# Mutating a minibinder against a SnoaL-like domain-containing protein

The target is a SnoaL-like domain-containing protein from Cytophagales.

Target sequence: MDSYQAKKLVTDYIEAYNRFDVAGMMAPLHDEVTFRNVAGGEVSLTTHGKAEFQAQAEQAKQYFSQREQRVTDWQIADNRVEVLIDYSAVAAMDFPNGLKTGDTLQLQGKSVFQFADGKIIAIDDIS

Starting binder sequence: MRKLSPQQLLNMGVILYMKQEQLEILESRPDANDPKTKKEIERVKKETKNLKRMYKEYKEAAQQ

This is the structural model for those sequences.
């Protein structure tokens, strides 16, 4: 897969995320996609396959009224794209940890994408 | 143990809440006893327990 195609798949995924468009997030994904969230150096959430990803992505839409992954840097290699992300979101509810409706969550992270069969097969979100 | 920023810690707490809701939803499904769903439930239970422990540890470290 050339670098232009890889960048387009990742761009399509991130733009769909920012639009709350789960179908758009799934379009560039391989049927066997794995997703991992890594927080504090440890894996905190995983999904295996499109069905688990879809269910998690649909559930995730209800927690924020606004969300944005803004790419600040690209590293493109064979079968691997890393992006640095400025993440921001506005809470749509009161969370038990003290984050309240209307509060802004802002942090920096990295997402790592891997590819197979012209699709995204692995996503690691690291913060 | 690494220190987390206040924003990273808030995010970890949001993820923990999401995991707890995910588990409730999975366990309430009509197919909760199907082999695939049971495997997912067990994975999510383990992840939630581990994340809850980590979150507590990082919160306590932030108070020092």
């Amino acid at each position: 897969m050339d670098s232009y195609q890889a960048k387009k798949l990742v761009t399509d995924y991130i733009e769909a995320y920012n639009r709350f468009d789960v179908a758009g997030m799934m379009a560039p994904l391989h049927d066997e996609v794995t997703f991992r969230n890594v927080a504090g150096g440890e894996v905190s959430l995983t999904t295996h396959g499109k069905a688990e990803f879809q269910a998690q992505a649909e559930q995730a839409k209800q927690y924020f009224s606004q969300r944005e992954q803004r790419v600040t840097d690209w590293q493109i290699a064979d079968n691997r794209v890393e992006v640095l992300i400025d993440y921001s979101a506005v809470a749509a509810m009161d969370f038990p940890n003290g984050l309240k409706t209307g509060d802004t969550l802002q942090l920096q992270g990295k997402s790592v994408f891997q590819f197979a069969d012209g699709k995204i097969i692995a996503i690691d979100d690291i913060s | 143990m690494r220190k987390l920023s206040p924003q990273q810690l808030l995010n970890m707490g949001v993820i923990l809440y999401m995991k707890q809701e995910q588990l409730e939803i999975l366990e309430s499904r009509p197919d909760a006893n199907d082999p695939k769903t049971k495997k997912e439930i067990e994975r999510v239970k383990k992840e939630t327990k581990n994340l809850k422990r980590m979150y507590k540890e990082y919160k306590e470290a932030a108070q020092q």

All structures and binding outcomes here are computed, not measured.

## 1. Binder position 11

Carrying glutamine in place of Asn11, the binder forms a predicted interaction that roughly matches that of the starting design. Both amides, on the binder's first helix, rest against target Leu105 and Leu107, so the extra methylene appears to fit without adding anything. The starting sequence remains the working design.

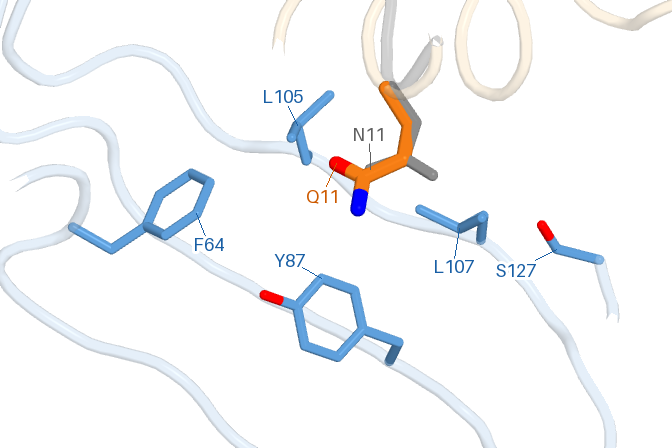
Glutamine (orange) in place of binder Asn11 (gray), with target residues including Leu105, Leu107 and Ser127 in blue. Only one of the repeated predictions is pictured each time, with dashes for its possible hydrogen bonds; some don't hold up in repeat predictions, and the text doesn't count them.

## 2. Binder positions 13 and 17

With tyrosine in place of Gly13 and methionine in place of Tyr17, the predicted interaction is severely undermined. On the first helix, Gly13 only grazes target Asn97, whereas Tyr13 lies against target Pro96 and Asn97. However, Tyr17 covers target Tyr63, Met93, Phe95 and Pro96, and methionine keeps only Phe95 and Pro96. Losing a broad ring from this hydrophobic patch is a plausible cost, though the new bulk at position 13 may contribute. Neither mutation is kept.

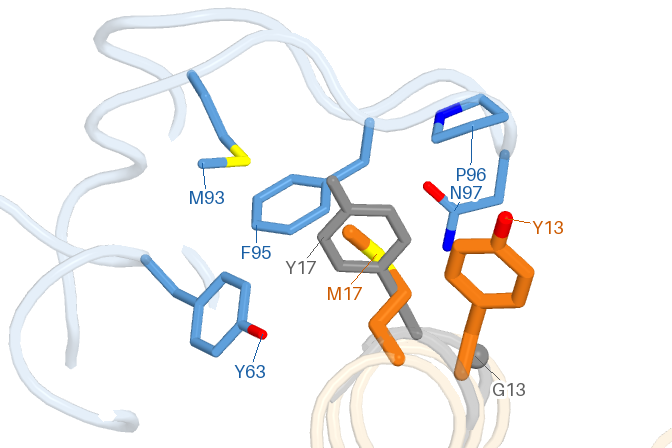
Tyrosine in place of binder Gly13 and methionine in place of Tyr17, beside target Tyr63, Phe95, Pro96 and Asn97.

## 3. Binder positions 4 and 40

The variant with glycine in place of Leu4 and proline in place of Glu40 is predicted to be a far worse binder than the working design. Loop position 4 loses its faint touch on target Gly40, and position 40 loses most of its contact with target Glu52. Hydrogen bonds from binder Arg43 to target Thr46 and from binder Tyr58 to target Gly40 also disappear. Proline lacks a backbone NH and may distort the second helix, but its effect is not isolated. Both mutations are dropped.

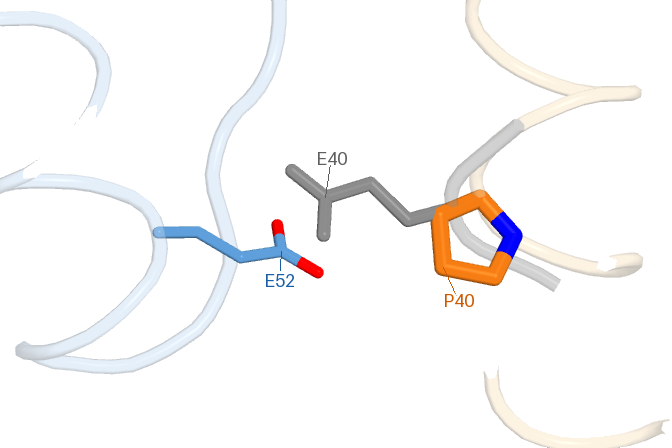
Proline in place of binder Glu40, beside target Glu52.

## 4. Binder positions 12 and 43

Carrying aspartate in place of Met12 and phenylalanine in place of Arg43, the binder forms a much weaker predicted interaction than the working design. Met12 normally sits against target Ala39, while Arg43 hydrogen-bonds to target Thr46, leans on His48 and forms a salt bridge with Glu52. The variant cannot be placed reliably, so its contacts are unknown. A charge at a nonpolar contact and a ring at a polar one could each be harmful. The working design stands.

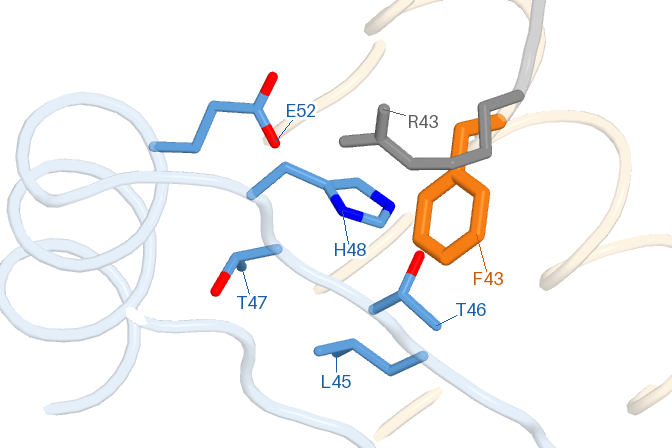
Phenylalanine in place of binder Arg43, overlaid on the earlier design's pose near target Thr46, His48 and Glu52.

## 5. Binder position 10

With glutamine in place of Leu10, the modelled interaction is essentially undisturbed. Glutamine preserves the contact with target Leu99 and the hydrogen bond to target Asn97, which uses the binder's backbone. It also reaches target Leu105, perhaps offsetting the links lost between binder Gln7 and the target Gln106 backbone and between binder Val14 and target Phe64. The working design keeps leucine.

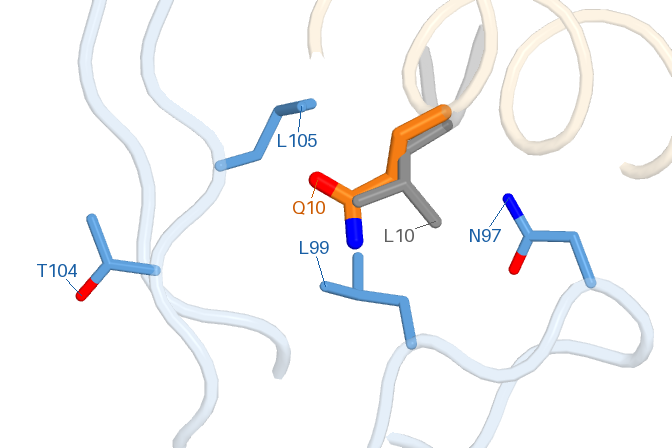
Glutamine in place of binder Leu10, with target Asn97, Leu99 and Leu105.

## 6. Binder positions 10 and 11

The variant with tyrosine in place of Leu10 and valine in place of Asn11 is expected to be a worse binder than the working design. Both positions retain their partners, and Tyr10 adds target Leu105, so local contacts do not explain the decline. Losses elsewhere may matter, including the salt bridge from binder Arg53 to target Glu42 and the packing of binder Tyr58 against target Gly40. Neither mutation goes forward.

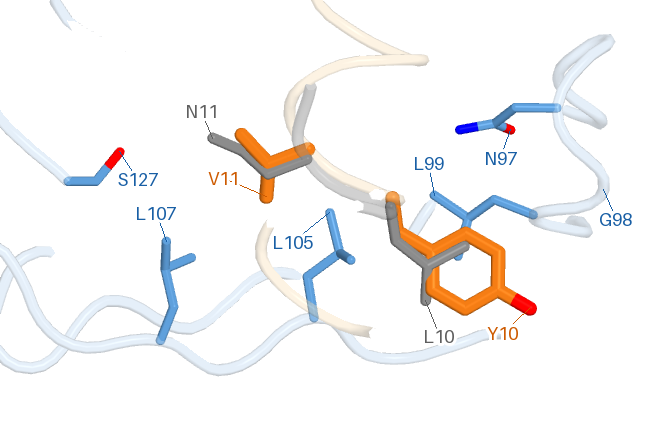
Tyrosine in place of binder Leu10 and valine in place of Asn11, near target Leu99, Leu105 and Leu107.

## 7. Binder positions 15 and 47

Carrying phenylalanine in place of Ile15 and leucine in place of Glu47, the binder forms a far weaker computed interaction than the working design. Ile15 only brushes target Asn37 and Ser44. Glu47, on the second helix, touches target Leu45 and hydrogen-bonds to the backbone and side chain of target Thr46. Leucine's side chain cannot make such bonds, and phenylalanine might crowd the interface, but no dependable structure of the complex emerges to test either idea. The pair is discarded.

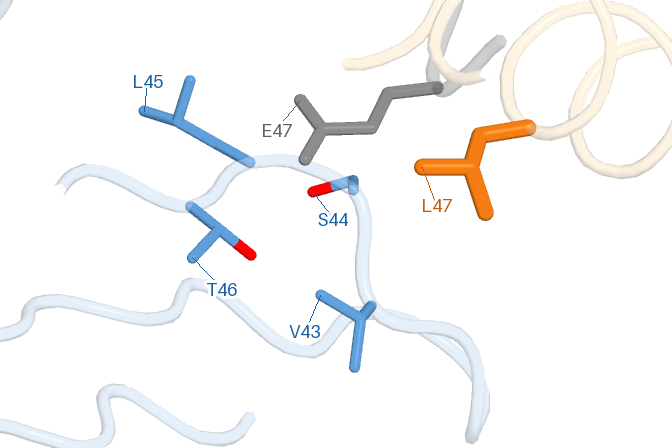
Leucine in place of binder Glu47, with target Val43 through Thr46.

## 8. Binder position 54

Due to arginine in place of Met54, the predicted interaction is reinforced. Methionine, on the second helix, simply lies against target Glu42. Arginine keeps that contact and adds a salt bridge, while neighbouring binder Arg53 gives up its own bridge to the same glutamate. A polar side chain probably suits this acidic spot better than a hydrophobic one. This variant becomes the working design.

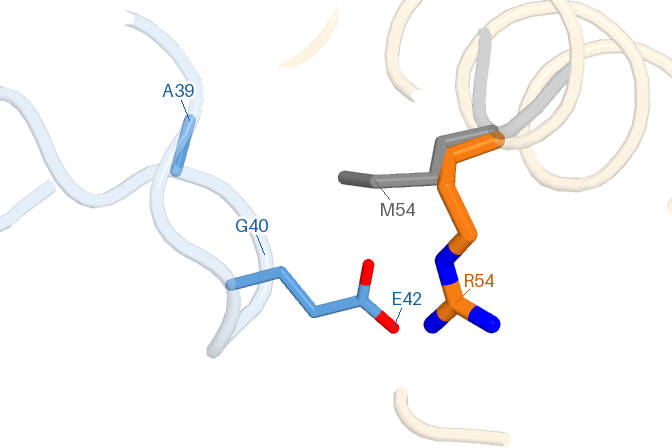
Arginine in place of binder Met54, near target Ala39, Gly40 and Glu42.

## 9. Binder positions 47 and 58

The variant with arginine in place of Glu47 and phenylalanine in place of Tyr58 is predicted to bind far worse than the working design. Arg47 has no stable partner, giving up glutamate's contacts with target Leu45 and Thr46. Phe58 still touches target Gly40 but lacks the hydroxyl that bonded to its backbone. Either loss could contribute, and neither mutation is retained.

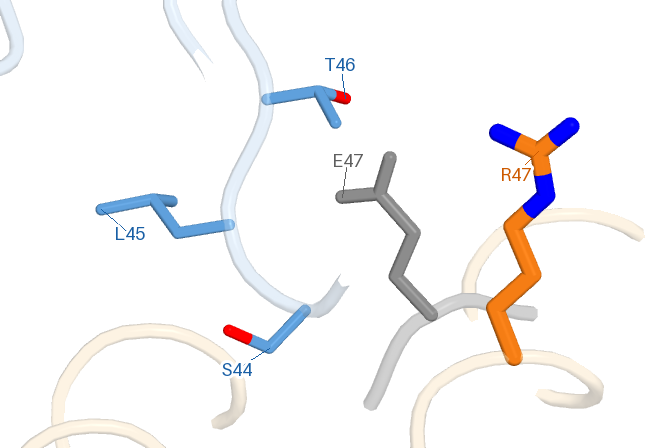
Arginine in place of binder Glu47, alongside target Ser44, Leu45 and Thr46.

## 10. Binder positions 10 and 47

Carrying threonine in place of Leu10 and arginine in place of Glu47, the binder forms a much weaker modelled interaction than the working design. Thr10 preserves leucine's contacts and adds target Leu105. Arg47 now hydrogen-bonds to target Thr46 but misses that residue's backbone and target Leu45. As the mutation shared with variant 9, arginine is the likelier cause, although it is not tested alone. The working design is unchanged.

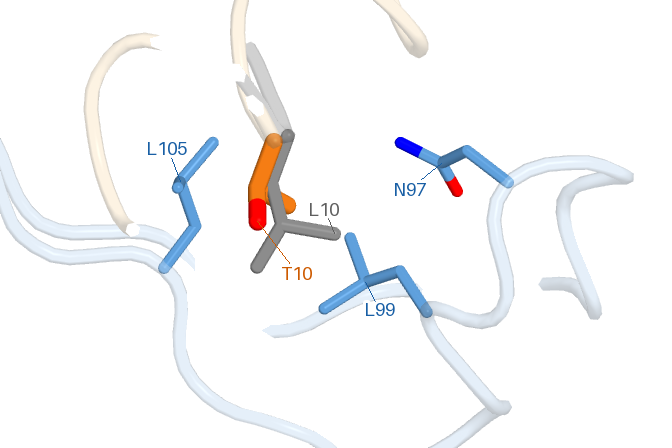
Threonine in place of binder Leu10, with target Asn97, Leu99 and Leu105.

## 11. Binder position 54

With histidine in place of Arg54, the predicted interaction is largely undisturbed. Histidine touches target Glu42 without a salt bridge, and binder Ile25 gains contact with target Gln59. This refines the lesson of variant 8: the bridge seems dispensable, and a polar side chain may be enough. Arginine stays in the working design.

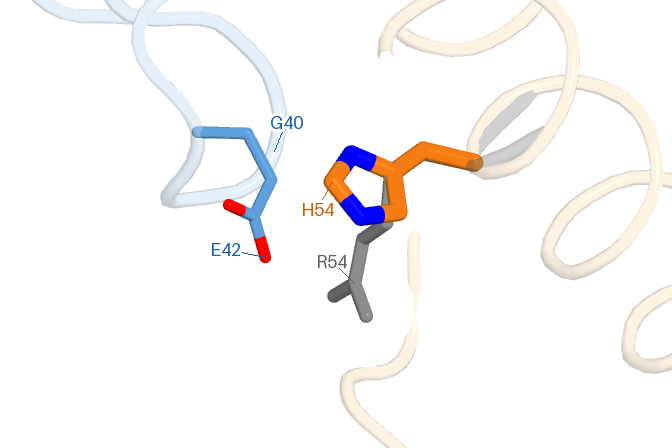
Histidine in place of binder Arg54, beside target Gly40 and Glu42.

## 12. Binder position 55

The variant with serine in place of Tyr55 is computed to be a worse binder than the working design. Tyrosine scarcely reaches target Asn97, whereas serine hydrogen-bonds to it. Meanwhile, the backbone bond to that asparagine shifts from binder Leu10 to Leu9, binder Met12 leaves target Ala39, and binder Met18 loses its bond to target Gln59. The large ring may help position the binder's helices, which would explain why a new hydrogen bond does not compensate. Tyrosine is kept.

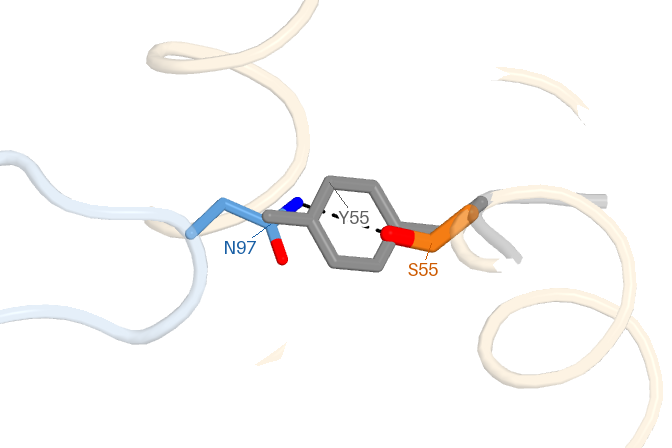
Serine in place of binder Tyr55, with target Asn97.

## 13. Binder positions 43 and 47

Carrying lysine in place of Arg43 and methionine in place of Glu47, the binder forms a predicted interaction about equal to that of the working design. Lys43 keeps a hydrogen bond to target Thr46 but loses target His48 and Glu52. Met47 lies along target Leu45 and Thr46 without glutamate's hydrogen bonds, and binder Lys19 gains a bond to the target Ser44 backbone. Glutamate thus appears replaceable in this setting, perhaps because methionine preserves its packing. Neither mutation is adopted.

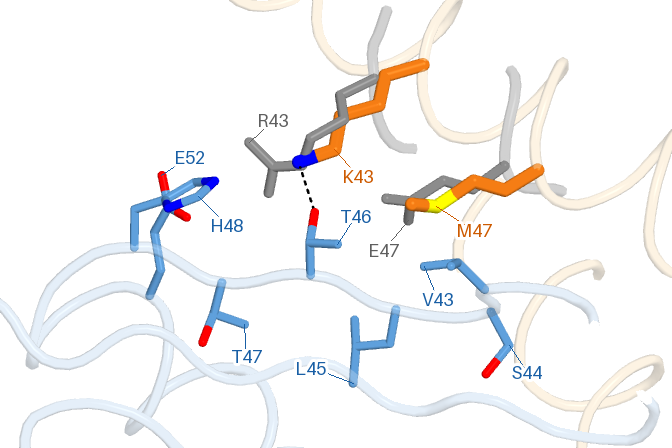
Lysine in place of binder Arg43 and methionine in place of Glu47, near target Leu45, Thr46, His48 and Glu52.

## 14. Binder positions 4 and 14

With lysine in place of Leu4 and isoleucine in place of Val14, the computed interaction is greatly undermined. Position 4 still only skims target Gly40. Ile14 keeps target Phe64 and Phe95 and adds Leu99, yet binder Met12, Met18 and Glu40 each lose a contact. The larger side chain may wedge the surfaces apart. However, variant 3 also replaces Leu4 and fares poorly, so the cause is uncertain. Both mutations are set aside.

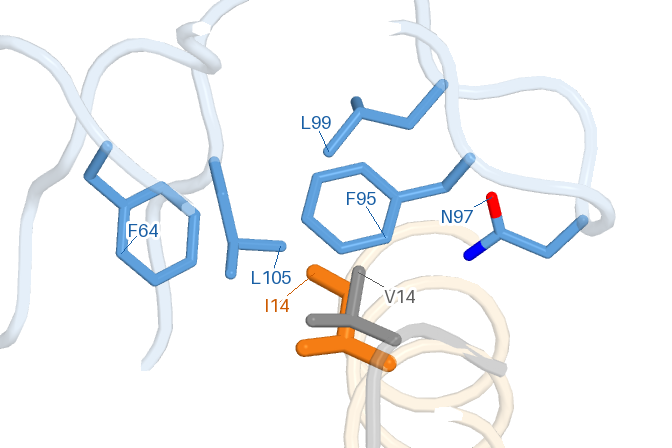
Isoleucine in place of binder Val14, among target Phe64, Phe95 and Leu99.

## 15. Binder positions 19 and 40

The variant with glutamine in place of both Lys19 and Glu40 is predicted to be a better binder than the working design. Lys19 rests against target Ser44 and Leu45; Gln19 keeps the leucine contact and hydrogen-bonds to the serine's backbone and side chain. Gln40 stays against target Glu52 without bringing a negative charge close to it. Both changes plausibly help, though their contributions cannot be separated. Both join Arg54 in the working design.

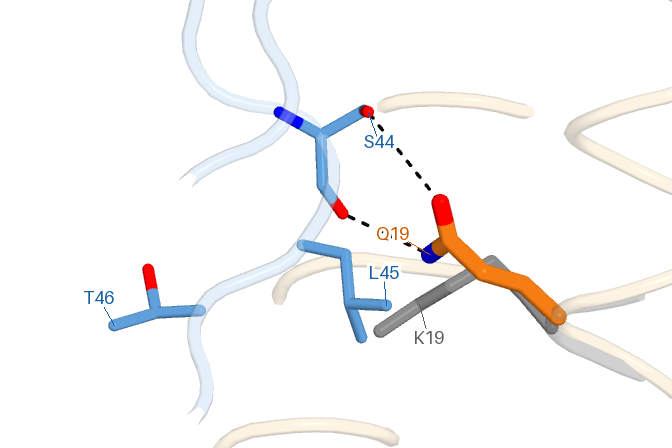
Glutamine in place of binder Lys19, beside target Ser44, Leu45 and Thr46.

## 16. Binder positions 22 and 61

Carrying arginine in place of Gln22 and leucine in place of Ala61, the binder forms a stronger predicted interaction than the working design. Gln22 touches target Gln59, whereas Arg22 bonds to the target Thr46 backbone and forms a salt bridge with target Glu52. Binder Gln19 loses its bond to the target Ser44 side chain but keeps the backbone one. Position 61 has no lasting target contact before or after, so arginine is the likelier contributor, although leucine could act within the binder. Both are kept.

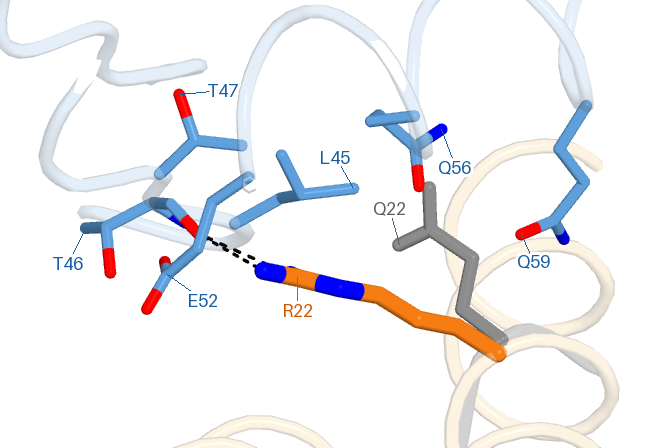
Arginine in place of binder Gln22, with target Thr46, Glu52 and Gln59.

## The resulting design

Variant 16 is the best overall and is predicted to bind far better than the start. It carries the new residues Gln19, Arg22, Gln40, Arg54 and Leu61.

Final binder sequence: MRKLSPQQLLNMGVILYMQQERLEILESRPDANDPKTKKQIERVKKETKNLKRRYKEYKELAQQ

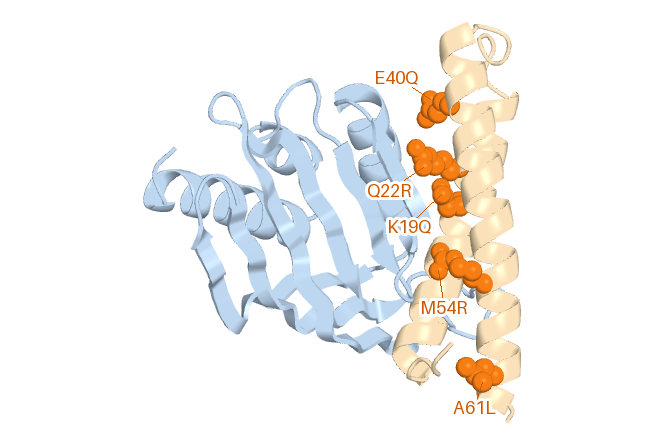
The final complex, with the target pale blue, the binder pale orange and the side chains that differ from the start as orange spheres.

## What this target wants from a binder

The predictions favor a first helix that covers the target's hydrophobic surface. Binder Val14 meets target Phe64 and Phe95, and aromatic Tyr17 spans target Tyr63, Met93, Phe95 and Pro96, with binder Met12 and Met18 adding nonpolar contacts. Binder positions 10 and 11 each tolerate glutamine.

The predicted gains cluster around the target strand from Glu42 to Thr46 and the nearby Glu52. On the binder, they favor neutral amides at 19 and 40, arginine at 22, and arginine or histidine at 54, although only position 54 is tested alone. Binder positions 43 and 47 accept arginine with glutamate or lysine with methionine, suggesting a positive hydrogen-bond donor at 43 and a side chain at 47 that lies along target Leu45 and Thr46.

The predictions argue against serine at binder position 55 and probably arginine at 47. Paired mutations give less certain warnings against proline in the second helix, aspartate at 12, phenylalanine at 43, leucine at 47, extra bulk at 13 to 15, and replacing Leu4, Tyr17 or Tyr58.